# Reading a nanobody interface on an Algibacter DUF306 protein

The starting design is a 126-residue nanobody, modelled against a DUF306 domain-containing protein from Algibacter.

Target sequence, possibly a single domain of the protein: MKILSTLLFAMLVITSCGNKPNAEKLSGEFHIISLDQNSELPKNLTITFDAETKKISGFSGCNNFFGSFTVTDGVLQFGQMGSTRKMCAGDANKIETEMLQMLSKVNTFSFENDTLNLKVDDAILLKAKK

Starting nanobody: DVQLVESGGGLVQAGGSLRVSCAASGRTSSLIGVGWFRQAPGKEREFVAAILWRGGSTYYADSVKGRFTISRDSAKNTVYLQMNSLKPEDTAVYYCAAKADGFLLYFDDEDDYDYWGQGTQVTVSS

Computed backbone of the complex, before any changes:
Amino acid sequence: MKILSTLLFAMLVITSCGNKPNAEKLSGEFHIISLDQNSELPKNLTITFDAETKKISGFSGCNNFFGSFTVTDGVLQFGQMGSTRKMCAGDANKIETEMLQMLSKVNTFSFENDTLNLKVDDAILLKAKK
Amino acid sequence: DVQLVESGGGLVQAGGSLRVSCAASGRTSSLIGVGWFRQAPGKEREFVAAILWRGGSTYYADSVKGRFTISRDSAKNTVYLQMNSLKPEDTAVYYCAAKADGFLLYFDDEDDYDYWGQGTQVTVSS
């Protein structure tokens, strides 16, 4: 009777390690295709993930930005960010502000094929593709 | 509020090294970044280096890249600027500045920093 109980206990331990978002795909350069519901964006907005160092970098419309990220149990958080503040023509500074503010709110992510969704709870804040 | 006190300035010969320190006190739990700026006689204040408090990412002006290193000791709430291969053009008053609260530091924009030290003089003789 004790032998059956031990085998069942071992099988339960094996089943506890699943169903997290695929954080391994948070690697490389992604091109931003929408901010919230706005898909009329400059073509060169990017975010690049370095999965080994947990660093990010990218282009937000006028300036380059840098920072860090963490992923723990499907929770994605961007750390404090740094950027230069050069002035650019047109709406570039507004797009930059919107993108970086949305990154500050992200707490999870999902993939739809090769499309990365950066989300706050169930709401998609930003979509990006490789 | 955050208070900042610089120390470690002095006179040094060209090619020499010097380390300046910036001790932070007060509401330090909300620091997001610390920067060093400098002002030479007759010139406007310019960005030197910055460090993000969490994650420790660093940024340097081109004129000091490879010669200066910014670092922090979070247990002491102190930021260091190690200045190597010093040149006479590095002569300036060095100021530390801090941003608290928020998410984003515009690290080369002095107007983005909320708190400033009194400065420490660095003089590099030829």

Numbering runs sequentially along each chain and follows no antibody convention. All structures and effects described here are computed predictions, untested by experiment.

The nanobody's CDR3 lies along a target strand, where F103, L105 and F107 form backbone-to-backbone hydrogen bonds with target M81 and S83. Binder F103 and L104 reach toward a helix carrying target L100 and S104, while Y106, D108 and D109 meet the loop at target T84 and R85. From CDR1 and CDR2, L31, I32 and R54 contact target Q80, L52 rests on target M81 and G82, and Y59 sits against target F66.

Every substitution is in the nanobody. Each variant is made from, and compared with, the best design so far, called the parent.

## 1. I32Q+F107Q

Against the parent, the I32Q+F107Q variant loses heavily on predicted affinity. In the parent, I32 leans on target Q80 and the F107 ring covers target G82, S83 and T84. The variant has no reliable placement, so its contacts are unknown. Flexible, polar glutamines may replace those nonpolar surfaces poorly. The starting design remains the parent.

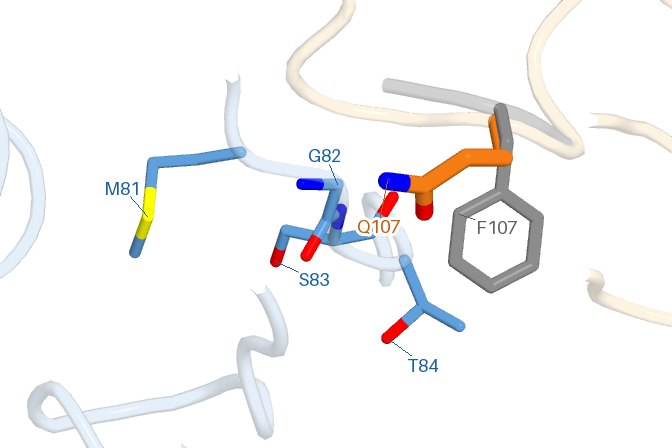
F107Q near target M81 to T84, with the variant laid onto the parent's pose, the old side chain gray, the new one orange and target residues blue. In every panel, a dashed line is a polar contact in that particular model; the discussion ignores those that don't recur across predictions.

## 2. I32H+F103I

The predicted effect of I32H+F103I is that binding gets much weaker. Histidine puts a polar ring beside target Q80, and isoleucine removes the ring that lies against target F78, M81 and S104. The model cannot place the variant confidently, and either substitution could be responsible. Neither is kept.

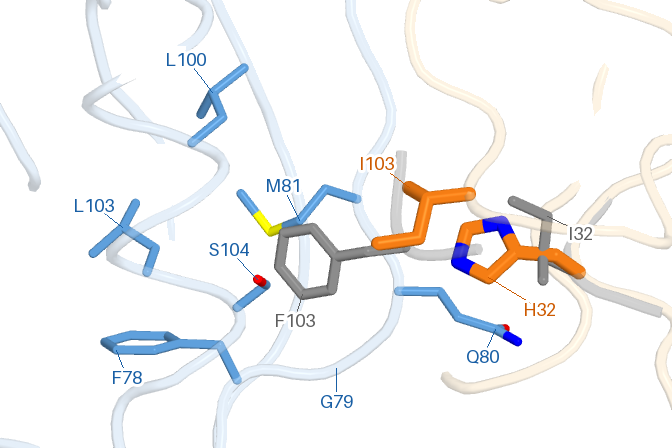
F103I and I32H, laid onto the parent's pose, with target F78, Q80, M81 and S104.

## 3. W53Q+F103I

With W53Q+F103I, binding is expected to decrease sharply relative to the parent. W53 in CDR2 only grazes target Q80, so suspicion falls on the recurring F103I. However, a large tryptophan can also support its own loop, and no dependable complex emerges to separate these explanations. The parent stands.

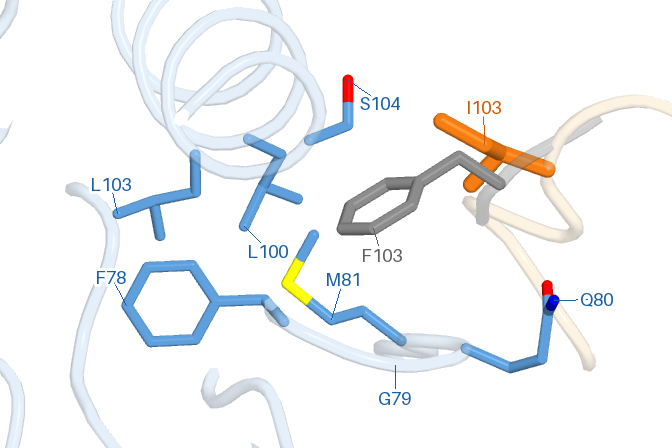
F103I beside target F78, M81, L100 and S104.

## 4. L52I+F103W

The L52I+F103W variant falls far behind the parent on predicted affinity. Both substitutions preserve hydrophobic character but alter shape. Isoleucine branches closer to the backbone than the leucine resting on target M81 and G82, and tryptophan is larger than phenylalanine. Poor fit is plausible, though the pose is too uncertain to show a clash. Both are dropped.

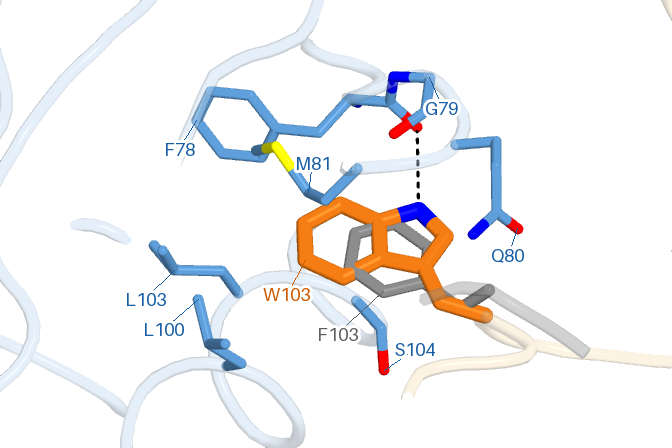
F103W beside target F78, M81, L100 and S104.

## 5. I32N+F103L

I32N+F103L is predicted to make binding much weaker. Asparagine removes nonpolar surface next to target Q80, and leucine lacks the flat face that F103 presents to target F78 and M81. Again the placement is unresolved. Every polar replacement of I32 has come with a second substitution, so its own cost is unknown. The parent is unchanged.

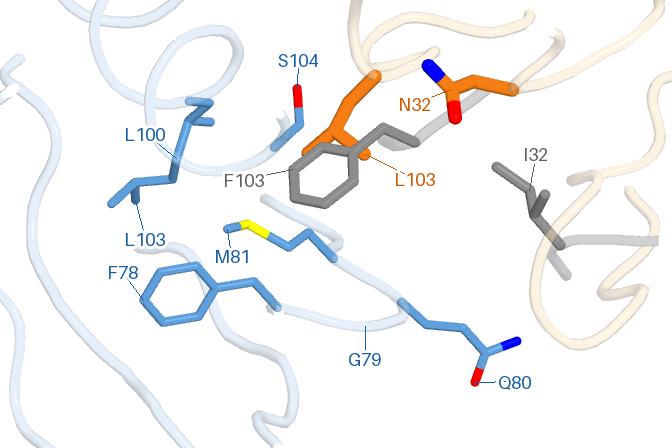
F103L and I32N with target F78, Q80, M81 and S104.

## 6. R54S+F103T

Once R54S+F103T is introduced, binding is expected to increase. Binder S54 keeps arginine's backbone hydrogen bond to target Q80 but gives up its packing. T103 likewise keeps the backbone pairing with target M81 while losing the ring's contacts. Elsewhere, binder S57 gains a hydrogen bond to the backbone of target G67, and L31 loses its bond to Q80.

These contacts do not readily explain the gain. Removing a long, charged arginine may let CDR2 settle better, but neither substitution is isolated. Evidently the modelled complex can hold without a ring at binder position 103. This variant becomes the parent.

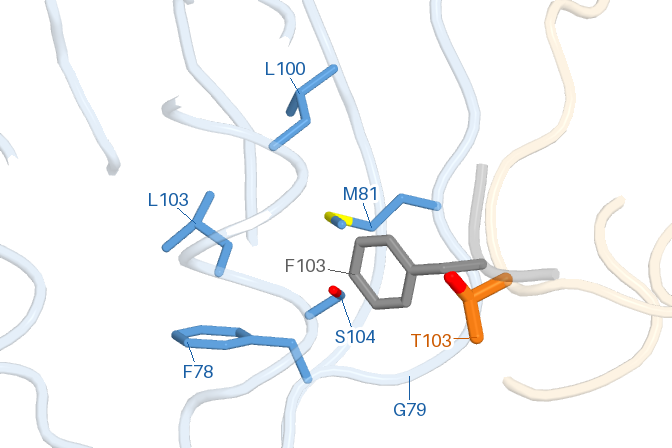
F103T beside target F78, M81, L100 and S104.

## 7. L52I+G56Y

Against the new parent, L52I+G56Y loses by a wide margin on predicted affinity. Binder L52 had rested on target M81, and G56 had brushed target K55. Neither replacement keeps a consistent contact, and the S57 bond to target G67 disappears. Glycine permits backbone angles that tyrosine disfavors, so CDR2 may be distorted, though L52I could also contribute. Neither is retained.

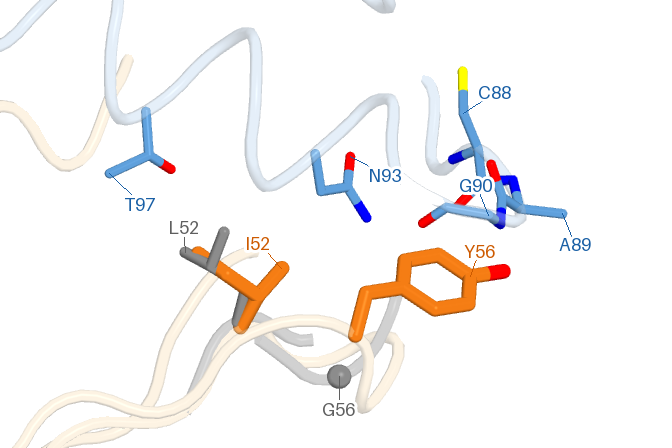
L52I and G56Y, with the parent laid onto the variant's pose, and target C88, A89, G90, N93 and T97.

## 8. L52Q+L105Q

The predicted effect of L52Q+L105Q is that binding gets much weaker. L52Q brings a polar amide to hydrophobic target M81. Binder L105 pairs with target M81 and S83 through its backbone, which glutamine could do too, but the leucine side chain may help hold CDR3 in shape. With no trustworthy pose, this remains conjecture. The parent stays.

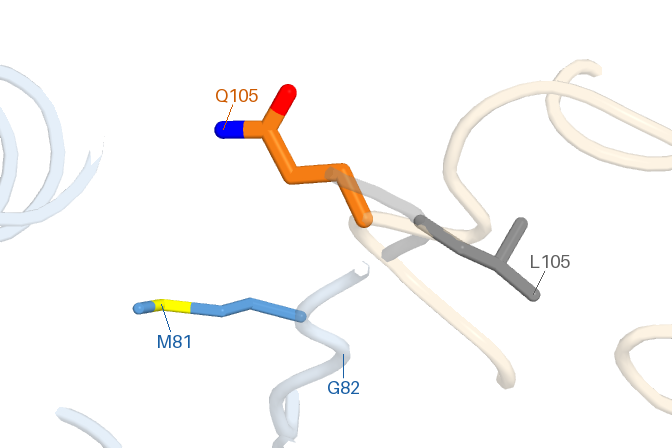
L105Q beside target M81 and G82.

## 9. Y59D+Y106S

With Y59D+Y106S, binding is expected to drop steeply. The parent's Y59 lies against target F66, and its Y106 against target S83 and R85. Small polar side chains offer much less surface to an aromatic ring or an arginine, which may be why the model finds no convincing arrangement. Both tyrosines stay.

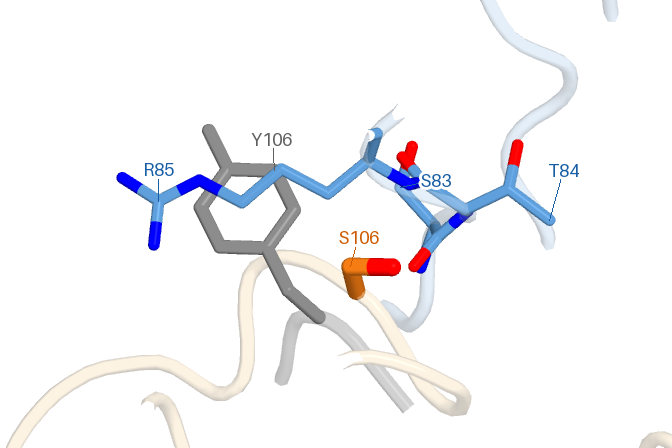
Y106S, laid onto the parent's pose, beside target S83, T84 and R85.

## 10. Y59D+D108T

The Y59D+D108T variant loses badly on predicted affinity. Yet D59 still touches target F66, and T108 preserves aspartate's packing on target T84 and hydrogen bond to the R85 backbone. Binder L52 gains contact with target G82, while F107 loses packing on target S83.

Such modest shifts do not explain the loss. A charge beside F66, or the removal of one near R85, could be costly even when the same residues touch. The variant is discarded.

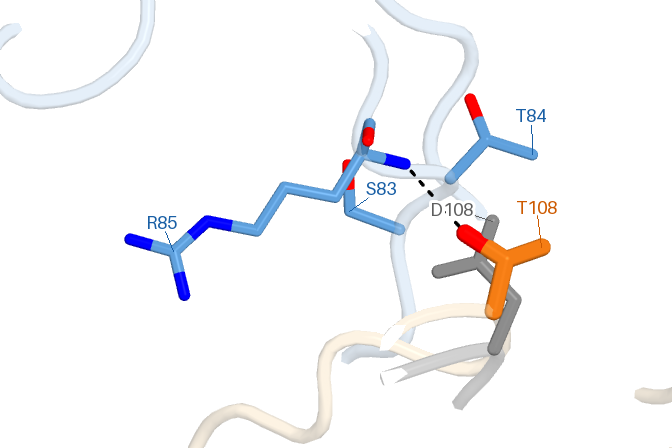
D108T beside target S83, T84 and R85.

## 11. Y106Q+D108Y

Y106Q+D108Y is predicted to weaken binding greatly. Both positions face target R85, where the parent offers a ring at 106 and a compact acid at 108. The variant removes that ring and replaces the acid with a bulky, neutral side chain, perhaps crowding the loop. Its position on the target is uncertain, and the parent is retained.

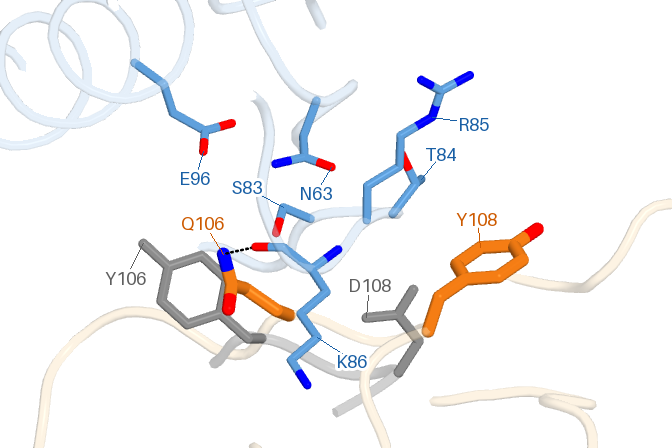
Y106Q and D108Y with target S83, T84, R85, K86 and E96.

## 12. G55D+L104V

Once G55D+L104V is introduced, binding is expected to increase over the parent. Binder G55 could offer target K55 only a backbone hydrogen bond. D55 forms a salt bridge with that lysine, and also touches and hydrogen-bonds to target S68. In CDR3, the shorter V104 keeps contact with target L100 but releases M81 and G82.

Binder S57 switches its hydrogen bond from target G67 to K55, S54 trades its bond to target Q80 for packing, and T103 gains contact with target S104. Binder D109 loses a salt bridge to target R85. The new charge pair is an appealing explanation, but cannot be separated from L104V. Both substitutions enter the parent.

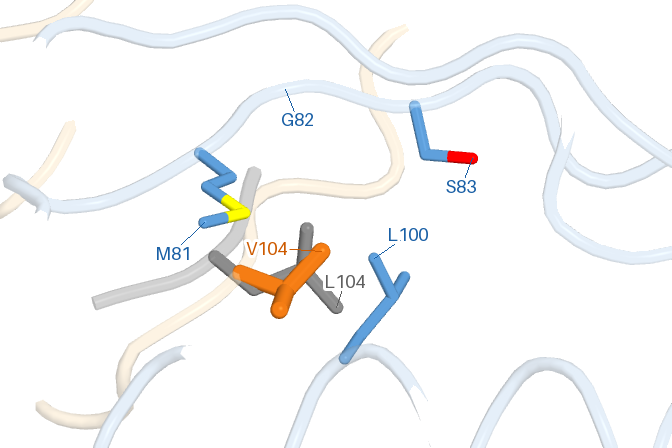
L104V beside target M81, G82, S83 and L100.

## 13. T103F+F107Y

Against this parent, the T103F+F107Y variant wins on predicted affinity. Threonine had paired with the target M81 backbone and touched target S104. The restored phenylalanine keeps both interactions and spreads across target F78, G79, Q80, M81, L100 and L103, a largely hydrophobic patch between strand and helix.

Binder Y107 preserves the packing on target G82 to T84 and the backbone pairing with S83, but loses a contact that F107 had gained with target F66. Binder G102 gains a backbone hydrogen bond to target Q80, and D55 loses its bond to target S68. The broader burial of F103 plausibly drives the gain, although F107Y may contribute. Both are carried forward.

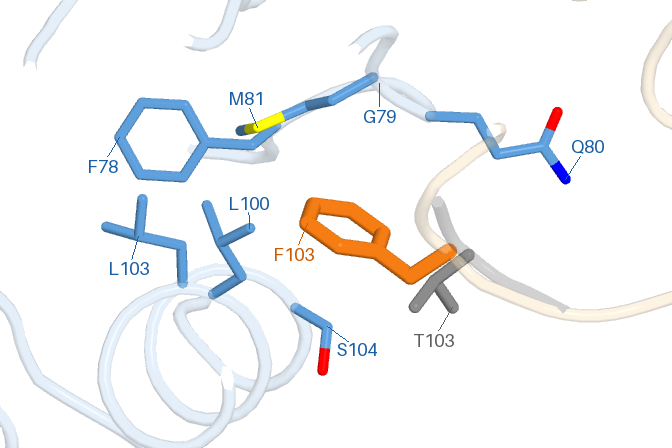
T103F among target F78, G79, Q80, M81, L100, L103 and S104.

## 14. L52D+F103I

The predicted effect of L52D+F103I is that binding becomes far weaker. Aspartate places a charge where leucine met target M81, and isoleucine is unlikely to span the patch that F103 now covers. No credible pose results. Since threonine was accommodated at 103 earlier, losing the ring may not be the whole explanation. The parent stands.

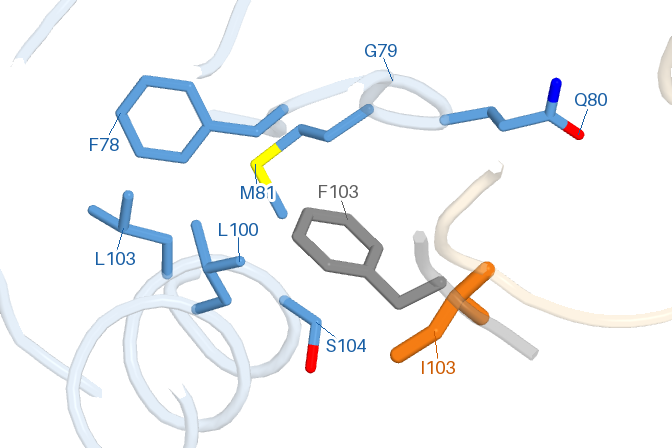
F103I beside target F78, M81, L100, L103 and S104.

## 15. Y106F+D108E

With Y106F+D108E, binding is expected to decrease. F106 keeps tyrosine's contacts with target S83 and R85. E108, however, only skims target T84 and R85, losing aspartate's hydrogen bond to the R85 backbone. The charge is unchanged, which suggests that side-chain length matters, though the missing tyrosine hydroxyl may count too. Neither is kept.

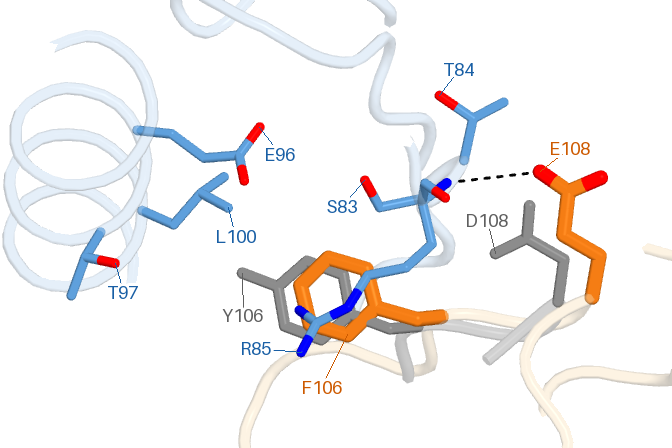
Y106F and D108E with target S83, T84, R85 and E96.

## 16. G102V+V104I

The G102V+V104I variant loses to the parent on predicted affinity. I104 touches target L100 just as valine does, but V102 gives up glycine's backbone hydrogen bond to target Q80 and makes only marginal contact. Binder Y59 also loses contact with target G82. A branched residue at 102 may restrict the loop's approach, although V104I is not cleared. Both are dropped.

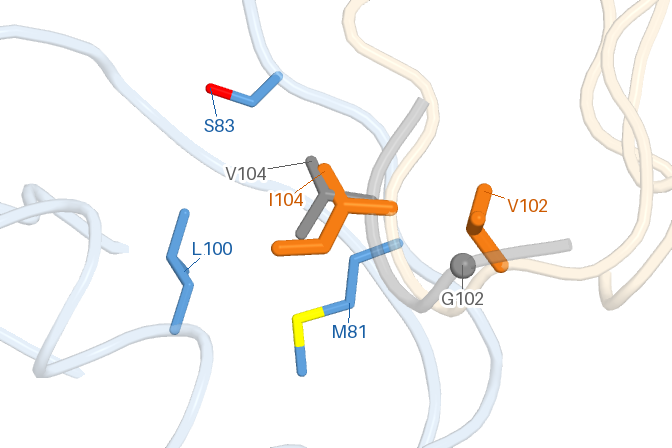
V104I and G102V with target M81, S83 and L100.

## 17. V104S+D108Y

V104S+D108Y is predicted to make binding much weaker. Serine removes the nonpolar surface facing target L100, while tyrosine again displaces the small acid at target T84 and R85. The complex cannot be modelled with confidence, leaving the blame unassigned. The parent remains.

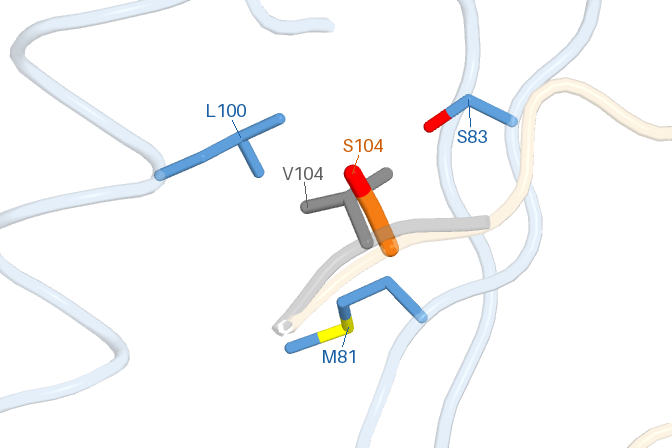
V104S beside target M81, S83 and L100.

## 18. D55S+D108I

Once D55S+D108I is introduced, binding is expected to fall sharply. Binder S55 loses the salt bridge to target K55 and only brushes S68. I108 loses the packing on target T84 and the bond to the R85 backbone, and G102 loses its bond to target Q80.

Binder L52 and V104 gain packing on target G82 and M81 respectively, and Y106 gains a hydrogen bond to target E96. These apparently cannot offset removing both aspartates, so the parent is kept.

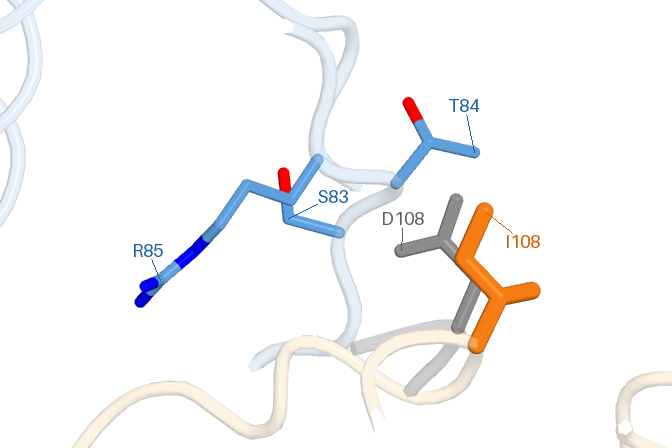
D108I beside target S83, T84 and R85.

## What the predictions favor

The best design is variant 13, which carries R54S+G55D+L104V+F107Y, with F103 restored. It has a confidently modelled interface and is predicted to bind far more strongly than the starting design.

Final nanobody: DVQLVESGGGLVQAGGSLRVSCAASGRTSSLIGVGWFRQAPGKEREFVAAILWSDGSTYYADSVKGRFTISRDSAKNTVYLQMNSLKPEDTAVYYCAAKADGFVLYYDDEDDYDYWGQGTQVTVSS

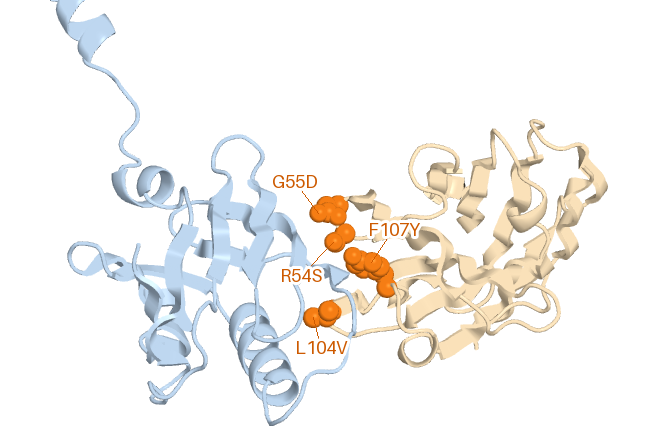
The whole final complex, with the target pale blue, the binder pale orange and side chains that differ from the start as orange spheres.

The predictions favor a CDR3 that pairs with target M81 and S83 through the backbones of binder residues 103, 105 and 107. Around that pairing, they favor phenylalanine at 103 for the patch between strand and helix, a compact hydrophobic residue at 104 against target L100, and aromatic rings at 106 and 107 along target G82 to R85. Glycine at 102 suits the approach to target Q80, and aspartate at 108 suits the T84 and R85 loop.

In the other binder loops, the preferred arrangement has I32 and a small S54 near target Q80, L52 on target M81, Y59 on target F66, and D55 opposite target K55.

The predictions disfavor strongly polar replacements at binder positions 32, 52, 59 and 104 to 107, bulk at 56 or 102, and every tested alternative to D108. At 103, isoleucine, leucine and tryptophan appear only in losing variants. Because substitutions always came in pairs, these preferences are inferences from combinations, and no single substitution's contribution is established.